# Substitutions in a minibinder against a Bifidobacterium helix-turn-helix protein

The starting design was a 91-residue helical minibinder that laid its first two helices against a DNA-binding helix-turn-helix protein from Bifidobacterium. The target sequence may represent only one domain of that protein. All structures and binding outcomes described here were computed, and none was measured.

Target sequence: MTFQESLSKAIELQRVRLGVSVAEFAERLGITRQYYYELRQNKTLWKIDDLGKIAEALELESVWTLLDMAKHESGLVQNLAV

Starting design: SSEELDRFVISLAREIAREAIENGFSPKQVRDAAEFLEDLIRLYRERKGEEEEEEEEEEEEELAELVVAILRKYRRMIEERAREVEEEEEQ

The predicted pose of the binder on its target:
């Protein structure tokens, strides 16, 4: 699993944890549901410059919190594969 | 803490570089990984502030070397494609 994929997973898990629908989350970001699905499928790259707004929409303290969650997801997948 | 941030950034940078170099990425994906890592380094430097400088010098050197490693792979991929095109034209 690439880091971009780990980032997508962390974002989805936090969205679900908050109980925020895809439609509501896309609205928070000012994007369409279709564009969100493209980001989630890694058809489009998550860029560092955009992660600040994403972290804010996920009610996270900072981009660093989001990056840490993504790094943890990468480690969790490896642990589960063992 | 500052040491935790340093370790996190180095670990993440190594991961990004390794995937770009060792996976079957396209040239665009390799270049995108280099850009993401460059942006990560800028964000890291902003978070550290003007923390001087000598204590972080070795980590910044490693981060720079990781970017260079990705770009070297990108250059090799582009050169190989150019060589393949030239060979096809000779046939």
């Amino acid at each position: 699993m690439t880091f971009q994929e780990s980032l997508s997973k962390a974002i989805e898990l936090q969205r679900v944890r908050l109980g925020v629908s895809v439609a509501e989350f896309a609205e928070r970001l000012g994007i369409t549901r279709q564009y969100y699905y493209e980001l989630r499928q890694n058809k489009t790259l998550w860029k560092i410059d955009d992660l600040g707004k994403i972290a804010e929409a996920l009610e996270l303290e900072s981009v660093w919190t989001l990056l840490d969650m993504a790094k943890h997801e990468s480690g969790l997948v490896q642990n589960l594969a063992v | 803490s500052s040491e935790e941030l340093d370790r996190f950034v180095i670990s993440l940078a190594r991961e990004i570089a390794r995937e770009a170099i060792e996976n079957g990425f396209s040239p665009k994906q390799v270049r995108d990984a280099a850009e993401f890592l460059e942006d990560l380094i800028r964000l890291y430097r902003e978070r550290k502030g003007e923390e001087e400088e000598e204590e972080e010098e070795e980590e910044e050197e490693e981060l720079a070397e990781l970017v260079v490693a990705i770009l070297r792979k990108y250059r090799r991929m582009i050169e190989e494609r150019a060589r393949e095109v030239e060979e096809e034209e000779e046939q």

Binder residues L5, F8, V9, L40, L43 and R47 gathered around the target's W64, while L12 and F36 met its F3. On helix 1, S11 and E15 made polar contacts with target K71, and E19 reached the target's N-terminal end. On helix 2, D32 lay against target L45, and F36, D39 and L43 against target I48.

Each mutant was made from the working design, the best so far, and compared with it. The starting design filled that role first.

## L12Y and R47V

With L12Y and R47V together, predicted binding was far weaker. On the binder, L12 had rested against target F3 and K71, and R47 against W64, but the mutant could not be placed reliably. Tyrosine may have crowded the first site, or valine fallen short of the second; the pair did not separate these possibilities.

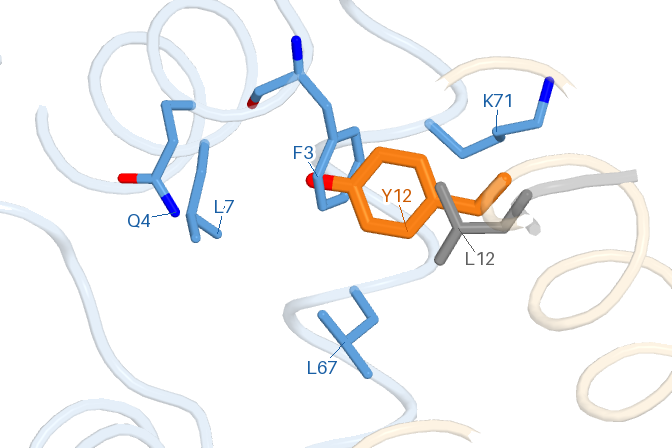
L12Y overlaid on the earlier pose near target F3, L7 and K71, with the old side chain gray, the new one orange and target residues blue. The close-ups each come from a single predicted structure, whose polar contacts are dashed; the text follows the consensus of the predictions, so the two can differ.

## D39Y

Predicted affinity fell sharply with D39Y. The binder's aspartate had touched target I48 and sat close to the like charge of D49. Removing that charge might have seemed helpful, yet no dependable binding mode remained. A large aromatic ring may not fit this spot.

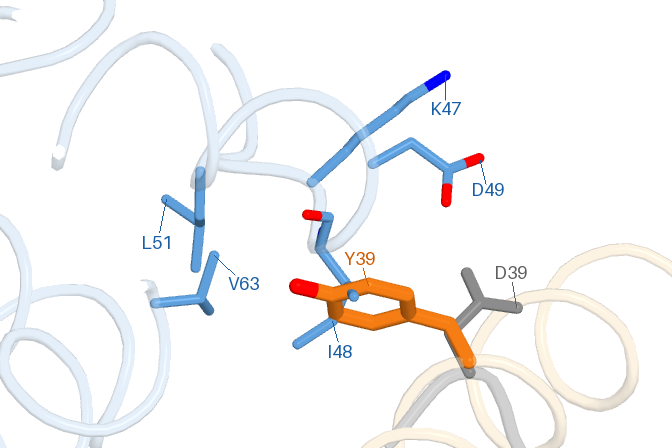
D39Y overlaid on the earlier pose, beside target I48 and D49.

## E15W and F36I

The mutant carrying E15W and F36I ranked far worse, and its position on the target was uncertain. Binder E15 had formed a salt bridge with target K71 and a hydrogen bond with S74, while F36 lay against F3 and I48. Either the bulky, uncharged tryptophan or the loss of the phenyl ring could have been responsible.

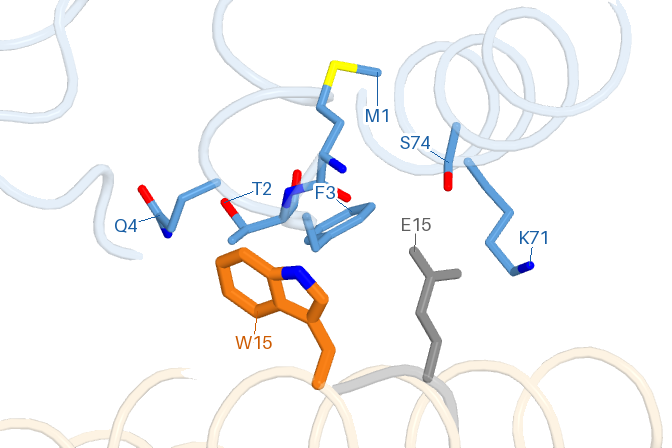
E15W overlaid on the earlier pose, near target F3, K71 and S74.

## F8Y and R47Q

Combining F8Y with R47Q made predicted binding much weaker. Binder F8 had nestled among target W64, L67, D68 and K71, with R47 also against W64. The mutant had no trustworthy pose. An added hydroxyl can be costly in a snug site, though the shorter, neutral glutamine may have mattered as much.

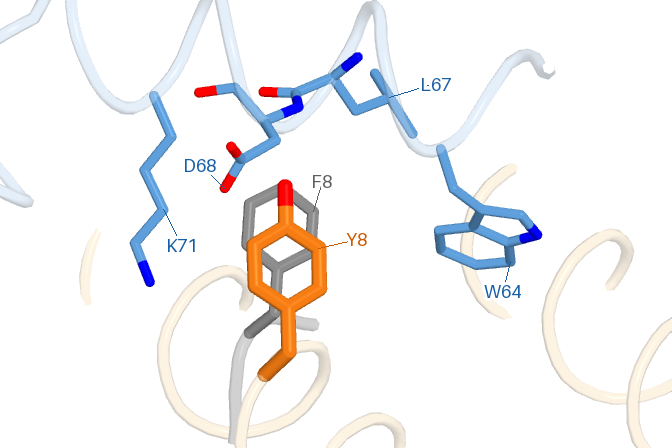
F8Y with target W64, L67, D68 and K71.

## L40A and R47L

L40A with R47L brought a large fall in predicted affinity. Both original binder side chains had touched target W64, and the mutant no longer docked convincingly. Shortening both plausibly left the tryptophan poorly covered, but their separate effects were unknown.

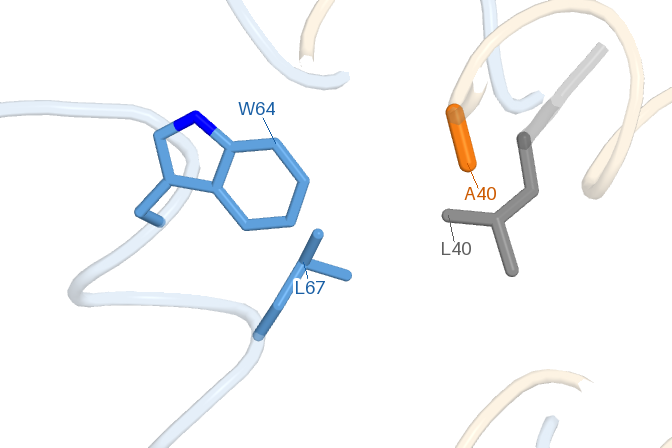
L40A with target W64 and L67.

## E15M and L43V

The E15M and L43V pair ranked much worse. Methionine could not reproduce the salt bridge from binder E15 to target K71, and valine had less reach than L43, which had spanned target I48 and W64. Without a reliable model of the complex, neither explanation could be singled out.

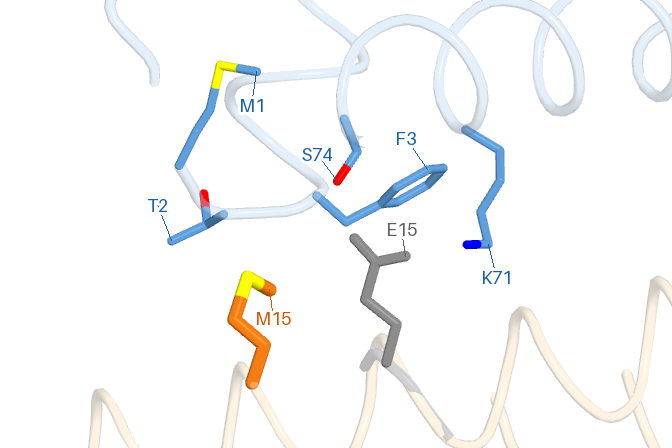
E15M overlaid on the earlier pose, near target F3, K71 and S74.

## F36N

On its own, F36N left predicted binding far weaker. The binder's phenylalanine had bridged target F3 and I48, and with asparagine the pose became uncertain. This suggested that the hydrophobic patch needed a large nonpolar partner, which a small amide could not supply.

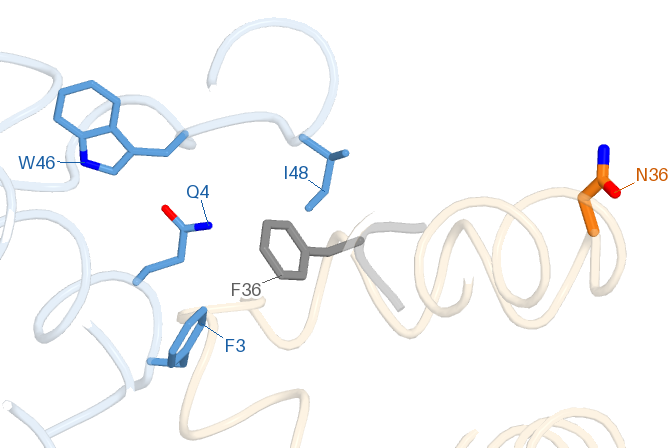
F36N overlaid on the earlier pose, near target F3, W46 and I48.

## S11K and F36L

Predicted affinity dropped steeply for S11K with F36L, and no clear placement emerged. Binder S11 had hydrogen-bonded to target K71, so a lysine there risked repulsion. Leucine kept position 36 nonpolar but offered F3 and I48 less surface. All the replacements of F36 were consistent with a need for its ring, although only F36N was tested alone.

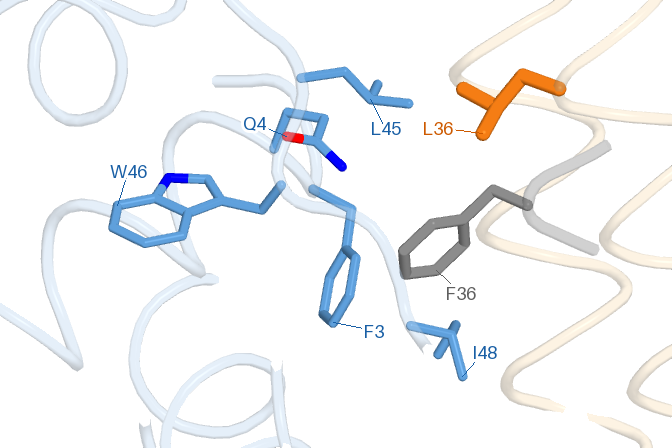
F36L overlaid on the earlier pose, near target F3, W46 and I48.

## E19D and E52I

With E19D and E52I, predicted binding was stronger. Binder D19 kept the glutamate's contact with target T2 and its hydrogen bond to the F3 backbone. Position 52, in a binder loop, had no steady target contact before or after.

Elsewhere, binder E15 came against F3 and lost its hydrogen bond to S74, N23 met T2, and Q29 gained a hydrogen bond to the backbone of target N42. The shorter aspartate may have drawn the chains closer, but an indirect effect of isoleucine was also possible. Both substitutions were carried into the working design.

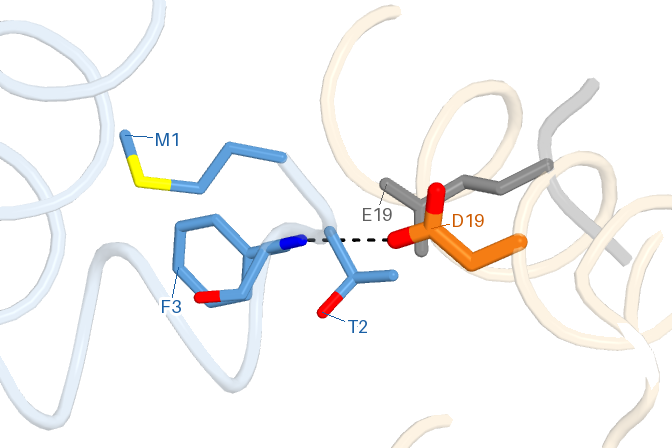
E19D with target M1, T2 and F3.

## Q29K

Adding Q29K raised predicted affinity. The lysine, on binder helix 2, preserved the glutamine's hydrogen bond to the backbone of target N42 and added contacts with target K43 and L45. Its long aliphatic stem probably let it lie along this loop while its amino group reached the backbone, despite the neighboring target lysine. Q29K joined the working design.

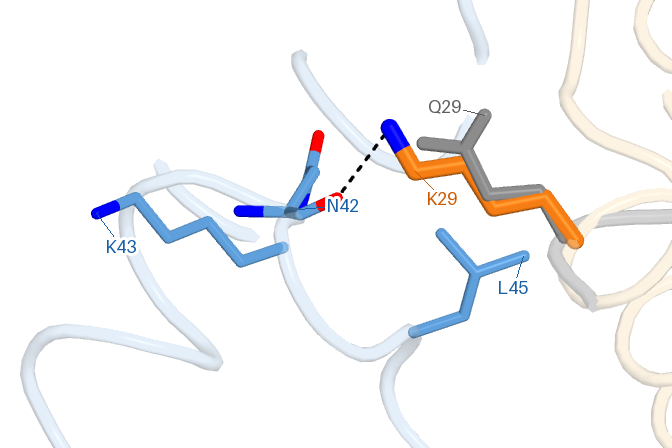
Q29K beside target N42, K43 and L45.

## R14K and L66A

R14K and L66A together ranked far worse. Neither binder position, in helix 1 and helix 3 respectively, touched the target steadily before or after. Binder K29 lost its contact with target K43, which hardly explained so large a drop. Trimming the leucine may have loosened the binder's fold, though that substitution was not isolated.

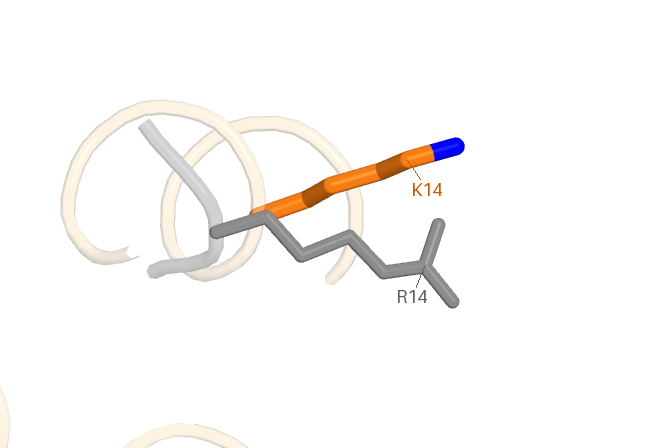
R14K, with no target residue close enough to be drawn.

## I70A

Predicted binding was much weaker with I70A. Neither side chain at this helix 3 position made steady target contact, but the interface shifted. Binder R42 gained a salt bridge with target D49 and L43 met target I48, while K29 lost target K43 and L40 lost I48. The isoleucine may have braced the binding helices from behind, and the new contacts did not compensate for its removal.

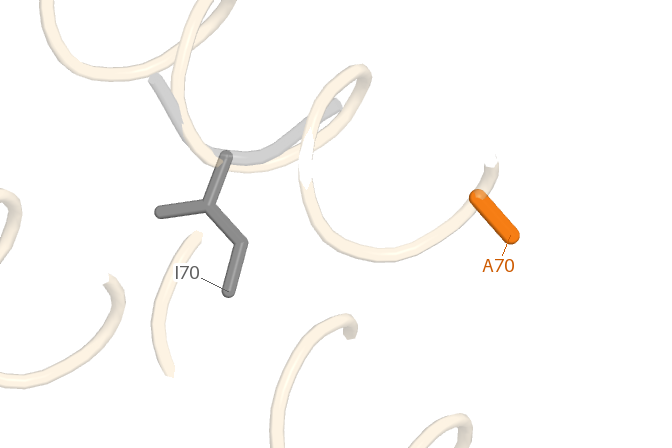
I70A, with the old binder overlaid on the new pose and no target residue close enough to be drawn.

## K48M

The substitution K48M lowered predicted affinity greatly. This position on binder helix 2 had no steady target contact in either form, yet binder K29, F36 and L43 lost their contacts with target K43, L7 and V63, respectively. The losses suggested a small shift of helix 2, though the contacts did not show why methionine would cause one.

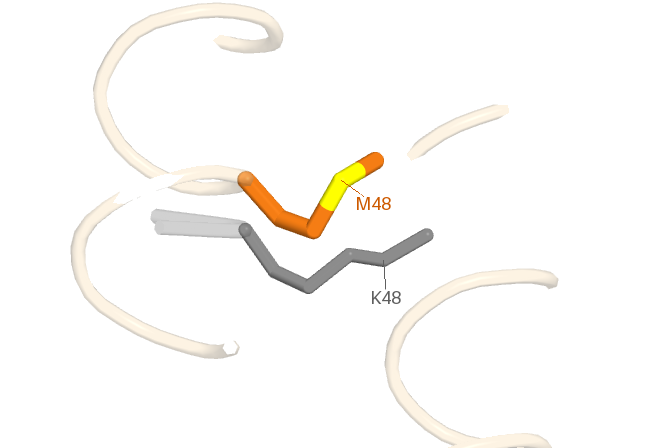
K48M, with no target residue close enough to be drawn.

## F25I and L43Q

A mutant with F25I and L43Q ranked far below the working design and had no settled pose. Binder F25 had leaned on target T2 from a loop, and L43 had covered target V63 and W64. A polar amide seemed a poor match for that hydrophobic pair, but losing the loop's aromatic ring could also have contributed.

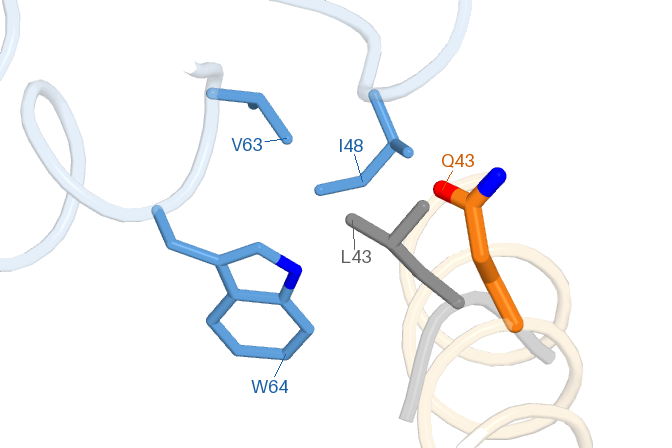
L43Q overlaid on the earlier pose, near target I48, V63 and W64.

## I16L and Y44S

For I16L with Y44S, predicted binding was far weaker. Binder I16 had only grazed target F3, as Y44 had W64, yet the mutant could not be positioned with any certainty. Such slight contacts explained little, and these side chains may have mattered more for holding the binder's helices together.

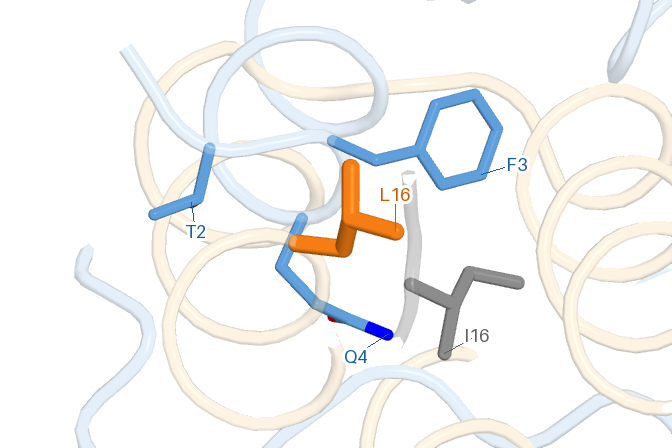
I16L overlaid on the earlier pose, near target T2, F3 and Q4.

## L12H and F25R

Predicted affinity fell a long way with L12H and F25R. Binder L12 had sat against target F3 and F25 against T2, and the mutant gave no credible pose. Both substitutions put polar groups where nonpolar ones had been, and either might have disrupted the fit around the target's N-terminal end.

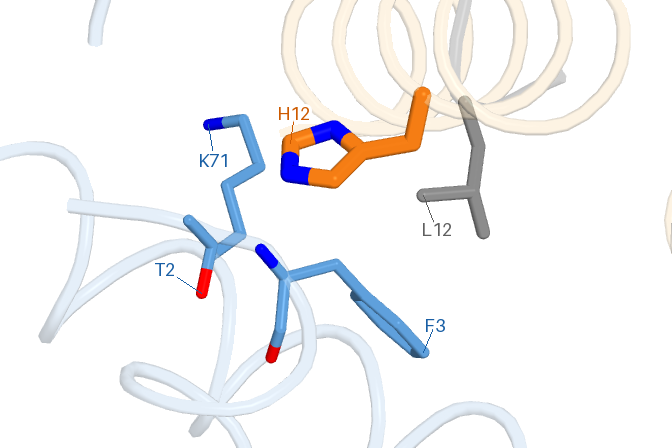
L12H with target T2, F3 and K71.

## E15M

E15M alone ranked about the same, and the working design was retained. Methionine kept the contact with target F3 but gave up the salt bridge to K71, while binder L40 lost touch with target I48. The salt bridge therefore seemed dispensable here. This pointed toward L43V as the cause of the earlier paired drop, although that mutant had a different background.

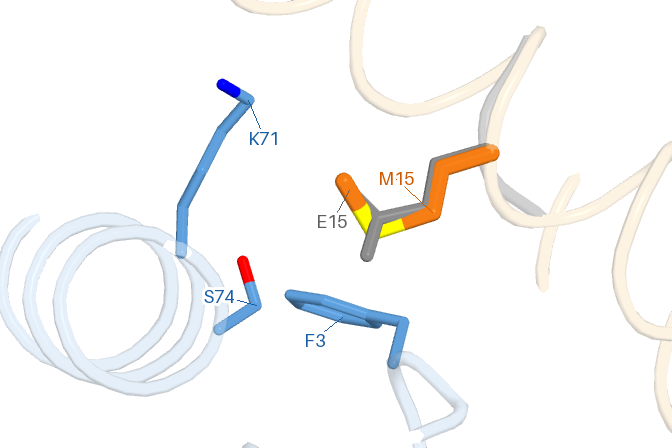
E15M with target F3, K71 and S74.

## R45Q

With R45Q, predicted binding became much weaker and the pose unreliable. The arginine on binder helix 2 had made no steady target contact, so the contacts offered no explanation. It may have stabilized this glutamate-rich binder through its positive charge.

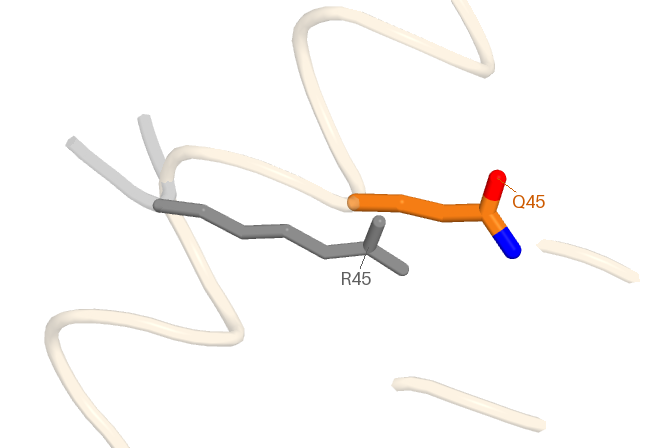
R45Q overlaid on the earlier pose, with no target residue close enough to be drawn.

## The final design and what the target wants

The best design carried E19D, E52I and Q29K. It ranked far better than the starting design, and its interface was predicted with confidence.

Final design: SSEELDRFVISLAREIARDAIENGFSPKKVRDAAEFLEDLIRLYRERKGEEIEEEEEEEEEELAELVVAILRKYRRMIEERAREVEEEEEQ

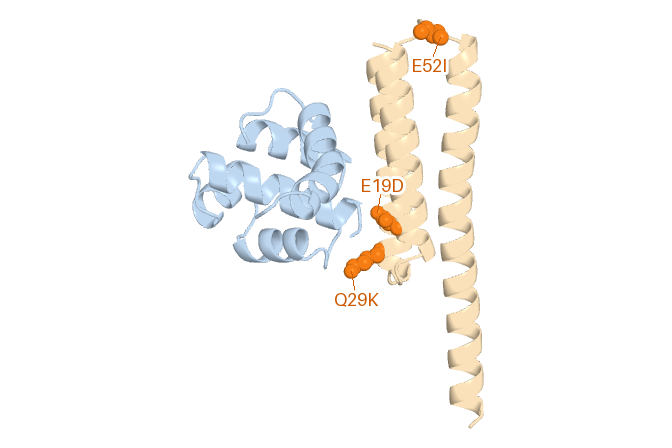
The final complex, with the target pale blue, the binder pale orange and the side chains that differ from the start as orange spheres.

The predictions favored broad nonpolar coverage of two target regions. Around W64, the binder supplied L5, F8, V9, L40, L43 and the long side chain of R47, though changes here came only in pairs. Around F3, it supplied L12 and the aromatic F36, which also reached target L7, W46, K47, I48 and L51.

At the edges, the favored design had aspartate at binder position 19, hydrogen-bonded to the F3 backbone, with N23 and F25 against T2. The clearest single gain came from a long lysine at position 29, lying along the target's N42 to L45 loop. Binder S11 kept its hydrogen bond to target K71, while position 15 accepted either glutamate or methionine.

The predictions argued against a small polar residue at binder position 36 and a bulky tyrosine at 39, even beside the target's acidic D49. Less directly, they discouraged shrinking the side chains around W64 or making them polar. They also favored keeping binder R45, K48 and I70, since replacing each was costly although none steadily touched the target.